The target is a DUF551 domain-containing protein.

Target sequence: MENRWIPVSEKMPEERDSMFAKFKGTSKWKEAMFEKISKDVLVTILFKQSLFVQSAHTVDGKWKNDLLKLGGKVVAWMPLPEPYKEK

Starting binder sequence: SEEEAYERLKELFHVNQRGDSPLIRIVAERFGRPARLEYVNGSYRIVFEDEEEPDPELRREAREYLRNLFKSFGLPDDVIEDVLDDLFPELN

Computed backbone of the complex, before any changes:
């Protein structure tokens, strides 16, 4: 199958339960916890009118990456390729 | 801060494409044996790959080691114990 960039407006990465998901809706829930997290993916980040490729993941539907703290925006993503394998 | 402590825990548990995580690397290195995280029914638990049956003494040692590590992040004790109970369900 051919990999292609998926615009974030079309689809976000799939997420699974975090280690804290079981606390959601209980008295043990803390504001700093999160329920869902995705696997790492490749992202295209728009930052100061330039495009950069990095890895990132989502937490409760929101992207986590250092360039986002500086005003970057994830515009597209795709699954990470498999690592290079020697013989 | 509390937010930073939970961020460090998130990063420790993060499983990369190869199924590896910093948590497992730390545990495997500390105890000199291969380990992996197993995701079962929405929970993570530690498996030492060379065990035929759980070794309670090893598992208590690993639990205590991780308790101290999580405490150093500044996490609340009740959260730490609940996370550790999931990681080592055979000790409950």
């Amino acid at each position: 199958m051919e990999n292609r960039w998926i615009p974030v407006s079309e689809k976000m990465p799939e997420e699974r339960d975090s280690m804290f998901a079981k606390f959601k809706g209980t008295s043990k829930w803390k504001e700093a916890m999160f329920e869902k997290i995705s696997k790492d993916v490749l992202v295209t980040i728009l930052f100061k009118q330039s495009l950069f490729v990095q890895s990132a993941h989502t937490v409760d539907g929101k992207w986590k990456n250092d360039l986002l703290k500086l005003g970057g925006k994830v515009v597209a993503w795709m699954p990470l390729p498999e690592p290079y394998k020697e013989k | 801060s509390e937010e930073e402590a939970y961020e460090r825990l998130k990063e420790l548990f993060h499983v990369n494409q190869r199924g590896d995580s910093p948590l497992i690397r730390i545990v495997a290195e500390r105890f000199g044996r291969p380990a992996r995280l197993e995701y079962v029914n929405g929970s993570y638990r530690i498996v030492f790959e060379d065990e035929e049956e759980p070794d309670p003494e090893l598992r208590r040692e690993a639990r205590e080691y991780l308790r101290n590590l999580f405490k150093s992040f500044g996490l609340p004790d009740d959260v730490i114990e609940d996370v550790l109970d999931d990681l080592f369900p055979e000790l409950n």

Every structure and outcome here comes from computation, so better or worse binding means a prediction, never a measured affinity.

Problem 1. With the starting binder as the baseline, is the substitution R18->W predicted to damage the interface?

Solution. Yes, binding likely suffers. R18, in a binder loop, only grazes the target's P83. With W there, the binder cannot be placed reliably on the target. The bulky ring may be hard to accommodate in this design, but the contacts do not establish a cause.

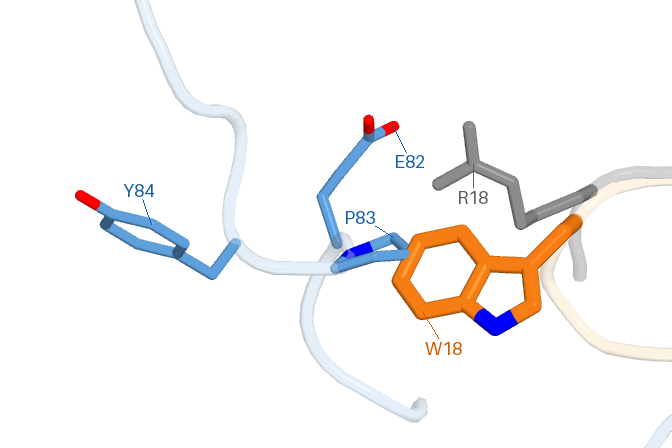
R18->W laid onto the baseline pose near target E82, P83 and Y84, with the old side chain gray, the new one orange and target residues blue. In every panel, a dashed line is a polar contact in that particular model; the discussion ignores those that don't recur across predictions.

Problem 2. Judge the E2->M/D86->L variant: does predicted binding drop?

Solution. Yes, it drops, and the binding position becomes uncertain. In the baseline, E2 in the binder's first helix rests against target A32, while D86 in its fourth helix forms a salt bridge with target K22. Leucine cannot keep that charge pairing, a plausible cost, although this trial cannot separate the two substitutions.

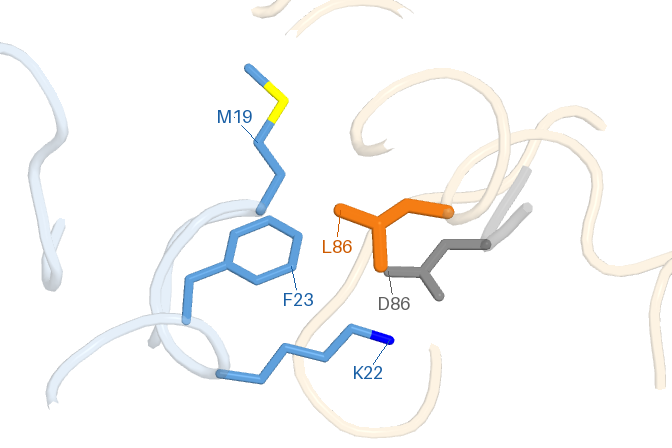
D86->L beside target M19, K22 and F23.

Problem 3. Characterise the predicted binding outcome of Q17->E.

Solution. Binding is expected to be impaired. The binder's loop residue Q17 lies against target L80, and the variant has no dependable docked structure. Glutamate keeps the shape but trades a neutral amide for a charge, which may sit poorly against leucine.

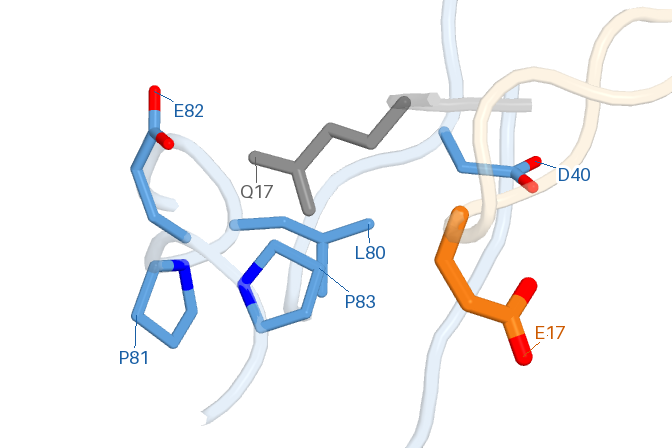
Q17->E laid onto the baseline pose among target D40, L80, P81, E82 and P83.

Problem 4. Does K10->P/I24->V leave predicted binding unchanged?

Solution. No, it goes down, with no clear binding arrangement. K10, in the binder's first helix, contacts target F34, I37 and V59 and hydrogen-bonds to H57. Binder I24, in the second helix, has no lasting target contact. Proline removes the long side chain and tends to break helices, making it the likelier culprit, though neither substitution is tested alone.

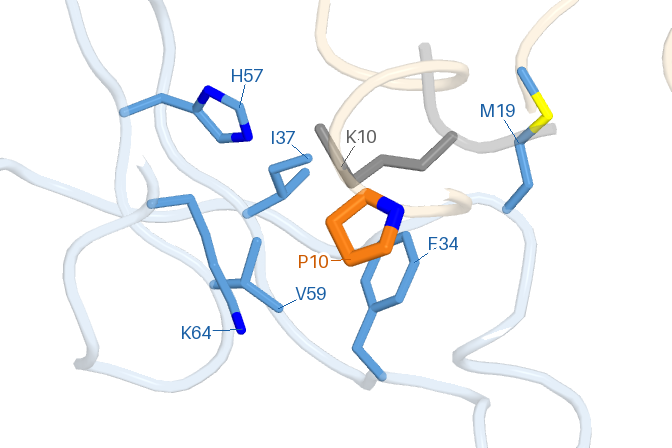
K10->P with target M19, F34, I37, H57, V59 and K64.

Problem 5. For F13->Y, indicate the direction of any change in predicted binding.

Solution. Downward: modelled binding deteriorates. F13, in the binder's first helix, leans on target M19, whereas the tyrosine variant finds no settled position. The added hydroxyl may be unwelcome at this nonpolar contact.

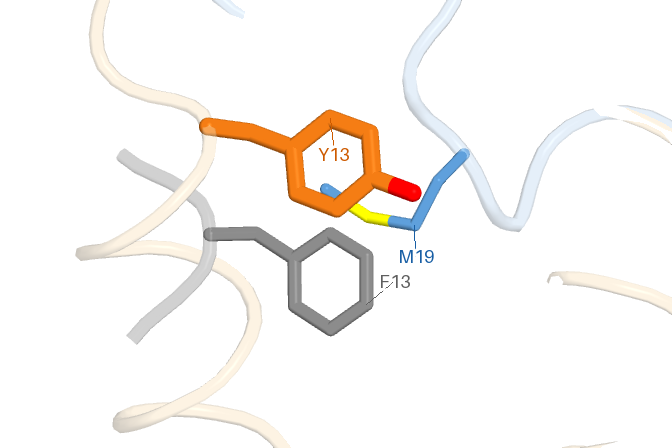
F13->Y next to target M19.

Problem 6. Can you tell whether R18->H damages the modelled interface?

Solution. It does not: binding likely holds. The binder's H18 sits against target P83, which the arginine only brushed. A small ring suits a proline surface, but the closer contact brings no clear gain, and the baseline keeps R18.

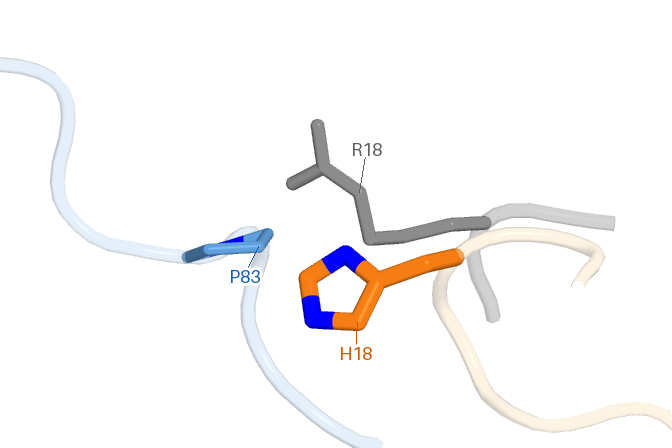
R18->H next to target P83.

Problem 7. Judge Q17->H: is binding expected to drop?

Solution. Yes, it is expected to drop. Where the binder's Q17 meets target L80, histidine leaves the docking unresolved, as glutamate did. Charge alone is therefore an unlikely explanation for both, and the loop may need glutamine's particular mix of flexibility and hydrogen bonding.

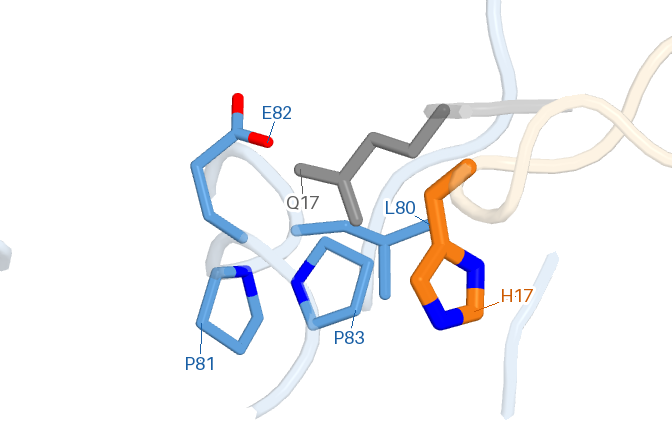
Q17->H near target L80, P81, E82 and P83.

Problem 8. Characterise the computed effect of Y39->F on binding.

Solution. Computed binding is impaired, and the pose becomes unreliable. Y39, on the binder's first strand, lies against target R16 and hydrogen-bonds to the backbone of target D17. Phenylalanine lacks only the hydroxyl, which suggests that this bond helps position the starting binder.

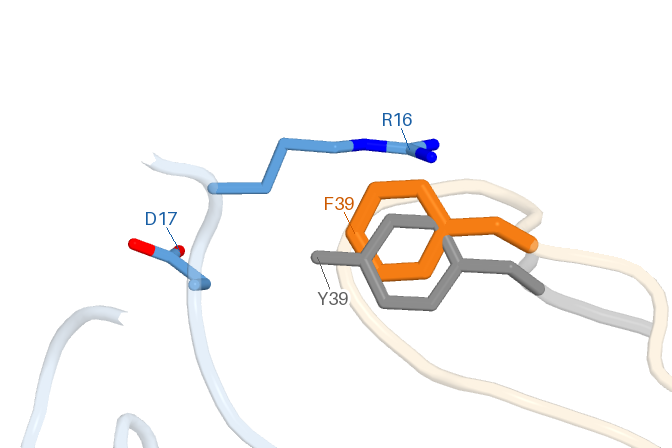
Y39->F beside target R16 and D17.

Problem 9. Does L9->W/V83->L leave predicted binding unchanged?

Solution. No, it goes up. In the binder's first helix, L9 touches only target F20, while W9 spans F20, A32 and M33. In its fourth helix, V83 scarcely reaches target F20, while L83 settles against M19 and F23. The larger side chains probably fill this hydrophobic surface better, though the trial cannot divide the credit.

Binder Y6 trades target F20 and M33 for F34, and binder E2 comes close to the like-charged target E31. Binder Y39 loses its bond to target D17, so that bond is dispensable in this setting. Both substitutions enter the baseline.

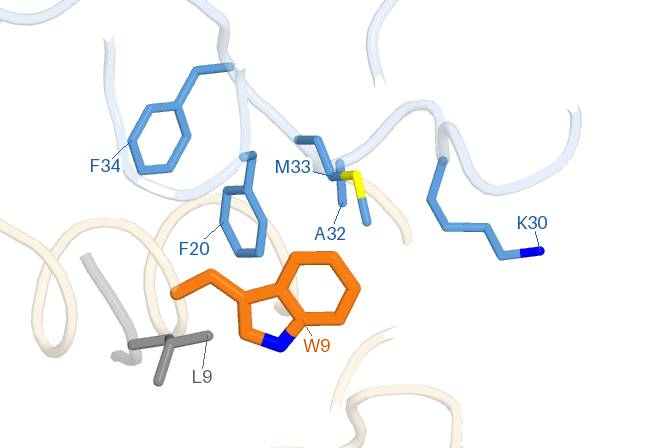
L9->W with target F20, K30, A32, M33 and F34.

Problem 10. In which direction, if any, does L75->F move predicted binding?

Solution. Downward: it deteriorates. Either side chain at this binder loop position contacts target F20, so the ring gains no new partner. Elsewhere, binder Y6 loses its contacts with target V59 and K64, including a hydrogen bond to K64, and binder K10 sits close to that same positive lysine. The extra bulk may nudge the first helix out of place.

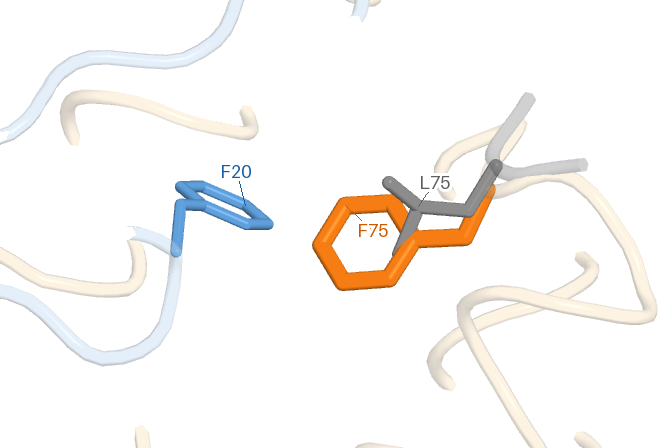
L75->F next to target F20.

Problem 11. Is K10->E predicted to damage the interface?

Solution. No, it likely benefits binding greatly. The binder's E10 touches the same target residues as K10 does in the baseline: F34, V59 and K64. The probable difference is charge, since a negative side chain now lies beside target K64 in place of a positive one.

Although binder Y6 loses target V59, the nearby binder loop gains hydrogen bonds. The backbones of V15 and N16 bond to target R16, and Q17 bonds to the backbone of target D40. E10 joins the baseline.

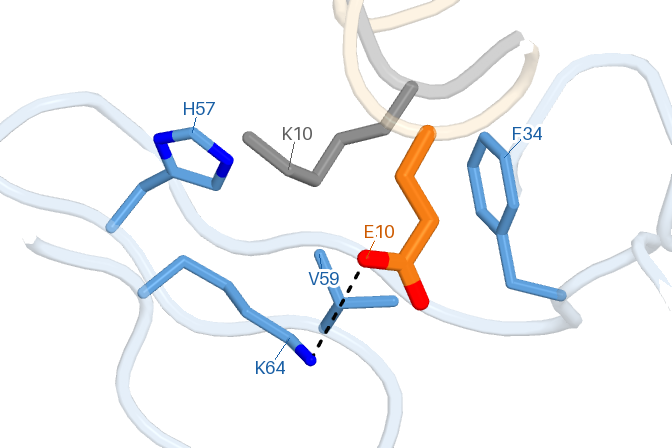
K10->E among target F34, H57, V59 and K64.

Problem 12. Judge V15->M: does modelled binding drop?

Solution. Yes, it drops sharply. The binder's loop residue V15 hydrogen-bonds through its backbone to target R16. M15 instead lies against R16 and makes a backbone-to-backbone bond with target D40. The pose shifts: binder W9 leaves target A32 and M33 for M19, and binder F13 loses target F20. The longer side chain seems to gain local contacts at the expense of the helix's fit.

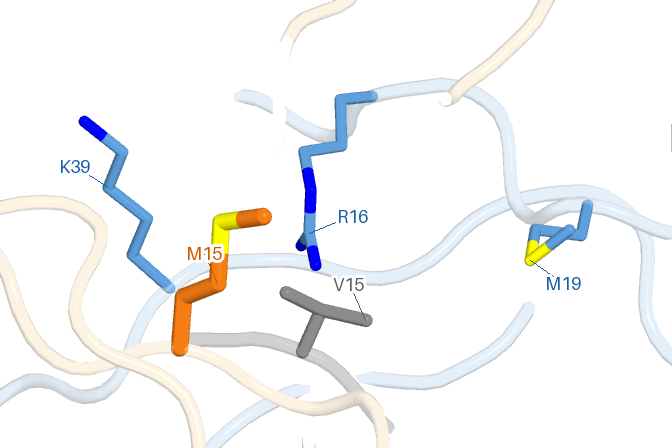
V15->M near target R16, M19 and K39.

Problem 13. Characterise the predicted binding outcome of L83->V.

Solution. Binding is expected to be severely impaired. Restoring the shorter valine to the binder's fourth helix keeps the contact with target M19 but gives up F23. The binder shifts, its W9 losing target A32 and M33 and its E10 losing target V59. A new salt bridge from binder E4 to target K69 does not compensate. This trial isolates L83 and suggests that its reach helps hold the whole pose.

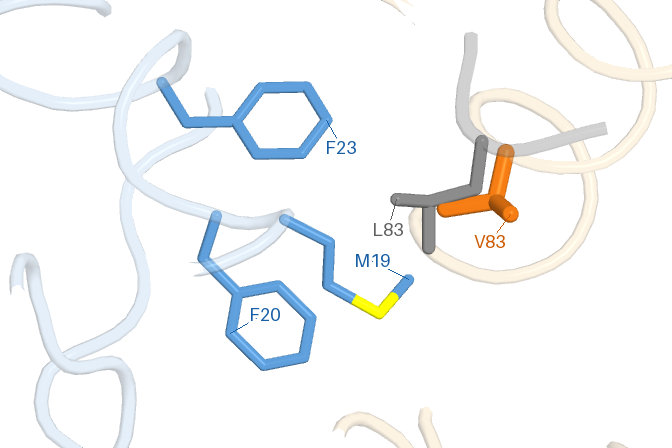
L83->V with target M19, F20 and F23.

Problem 14. Does R18->M leave predicted binding unchanged?

Solution. Yes, essentially unchanged. The binder's R18 now rests on target P83, and methionine does the same, although binder N16 loses its backbone bond to target R16. As with histidine, the positive charge appears unnecessary here. The baseline stays as it is.

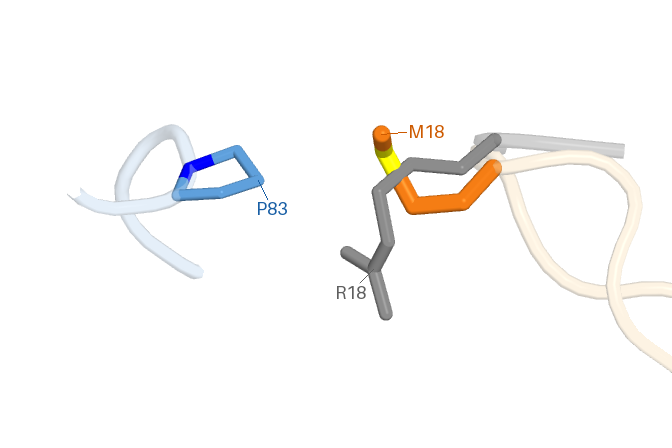
R18->M next to target P83.

Problem 15. For E4->K/V15->E, indicate the direction of any change in computed binding.

Solution. Steeply downward: computed binding deteriorates. Binder position 4, in the first helix, has no consistent target contact in either form. Binder E15 forms a salt bridge with target R16 and a backbone bond with target D40, but loses valine's backbone bond to R16.

The pose shifts as it did with M15, pulling binder W9 off target A32 and M33 and binder F13 off target F20. That resemblance implicates position 15, though K4 may contribute. An attractive charge pair can accompany a poorer overall fit.

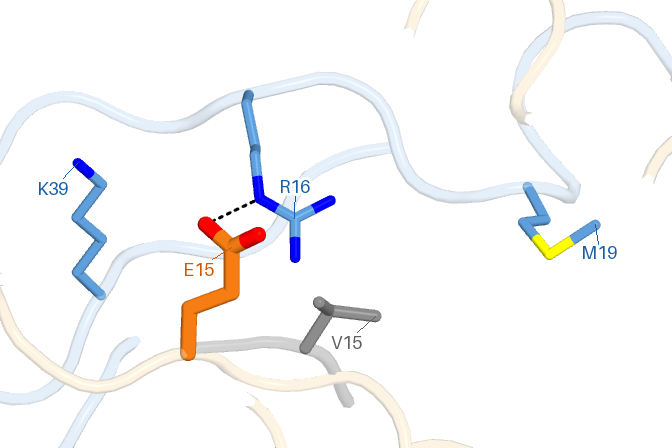
V15->E near target R16, M19 and K39.

Problem 16. Would you expect G42->A to damage the modelled interface?

Solution. Yes, binding likely suffers badly, and no trustworthy pose emerges. G42, in a binder loop, just skims target D17. Even a methyl group may crowd that spot, or the loop may need a backbone shape that glycine adopts more easily. The slight contact cannot tell us which.

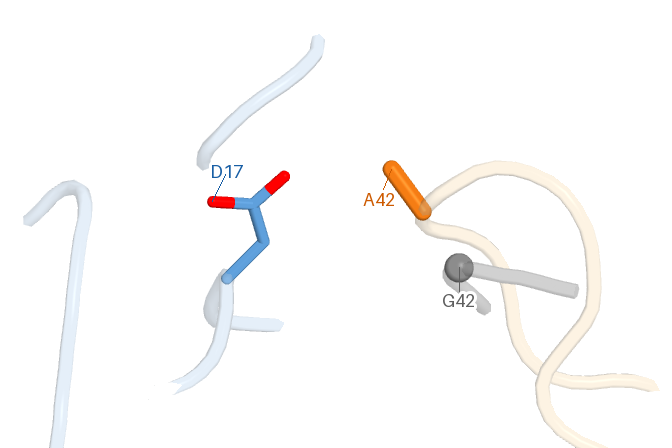
G42->A next to target D17.

Problem 17. Judge R18->W on the present baseline: does predicted binding drop?

Solution. No, it climbs. The binder's R18 contacts only target P83, whereas W18 covers L80 and P83 and hydrogen-bonds to E82. Tryptophan suits this site, offering both a broad nonpolar face and a ring NH. Binder E7 also gains a salt bridge with target K69, binder H14 reaches target I37, and binder N16 bonds to target D40.

The same substitution was unfavorable in the starting binder. Presumably W9, E10 and L83 now seat the loop so that the ring fits. W18 enters the baseline.

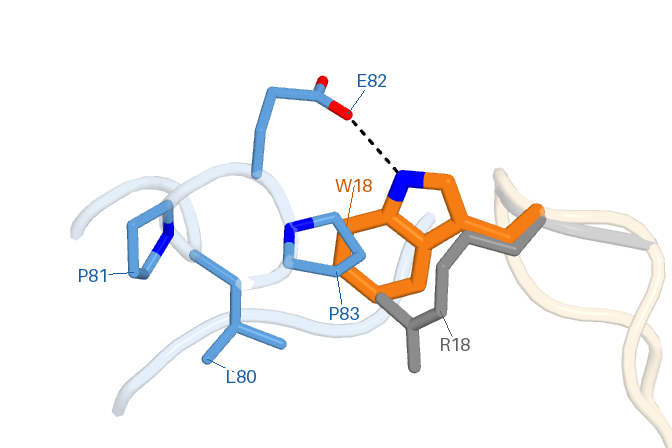
R18->W with target L80, P81, E82 and P83.

Problem 18. Characterise the computed effect of L83->A on binding.

Solution. Computed binding is greatly impaired. The binder's L83 lies against target M19 and F23, but alanine only just reaches M19, and the binder adopts a different pose. Together with the valine trial, this suggests that short side chains leave the patch underfilled.

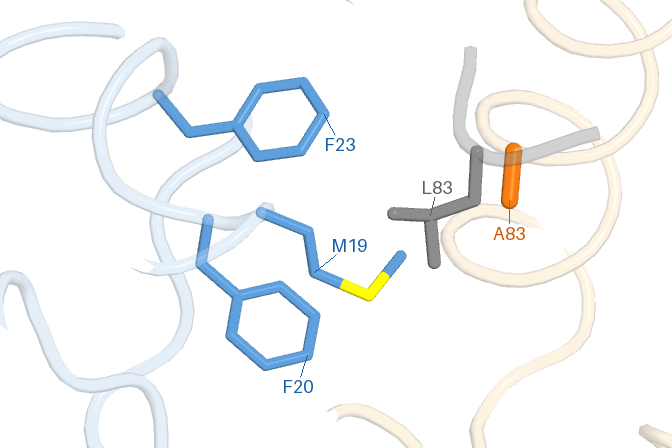
L83->A with target M19, F20 and F23.

Problem 19. Does E10->K/F13->M leave predicted binding unchanged?

Solution. No, it falls a long way, and the binder's placement becomes doubtful. In the baseline, binder E10 contacts target F34, V59 and K64 and hydrogen-bonds to H57, while binder F13 covers target M19 and F20. Lysine brings back a like charge beside K64, and methionine removes a flat aromatic surface. The earlier gain from K10->E suggests that the reversal costs something, but the share due to M13 is unknown.

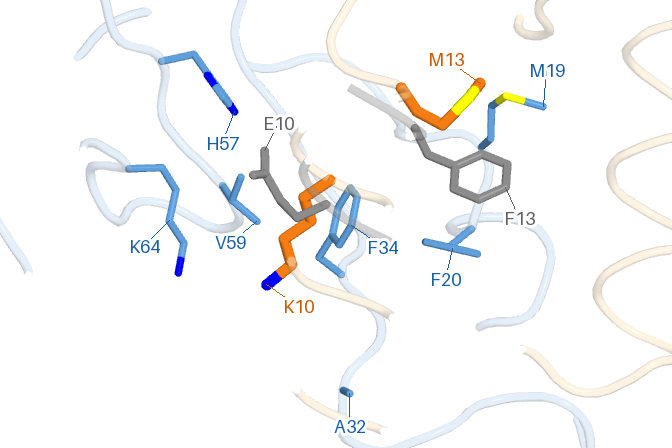
E10->K/F13->M among target M19, F20, A32, F34, H57, V59 and K64.

The best design overall carries L9->W/K10->E/R18->W/V83->L. It is predicted to bind far better than the starting binder, and its interface is modelled with confidence.

Final binder sequence: SEEEAYERWEELFHVNQWGDSPLIRIVAERFGRPARLEYVNGSYRIVFEDEEEPDPELRREAREYLRNLFKSFGLPDDVIEDLLDDLFPELN

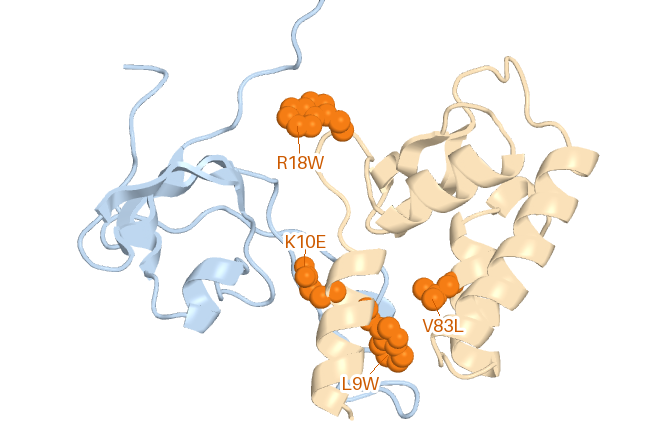
The whole final complex, with the target pale blue, the binder pale orange and the side chains that differ from the start as orange spheres.

The predictions favor a binder that fills the target's hydrophobic surface at M19, F20, F23, A32 and M33. That means large aromatics at binder positions 9 and 13, leucine at 83 to reach target F23, and leucine over phenylalanine at 75. Near target K64 and H57, they favor glutamate at binder position 10. The best design also pairs binder E7 with target K64 and K69, and binder D82 and D86 with target K28 and K22, although those salt bridges are not tested individually.

In the binder's loop, the predictions favor keeping V15 and Q17, within a stretch that hydrogen-bonds to target R16 and D40. Tryptophan at 18 suits target L80, E82 and P83 once the other favorable substitutions are present. Binder Y39 and G42, near target R16 and D17, are best retained.

The predictions argue against short side chains at binder position 83, longer ones at 15, a hydroxyl at 13, and lysine or probably proline at 10. Above all, they disfavor a new local contact that comes with displacing the binder's first helix from the target's hydrophobic surface.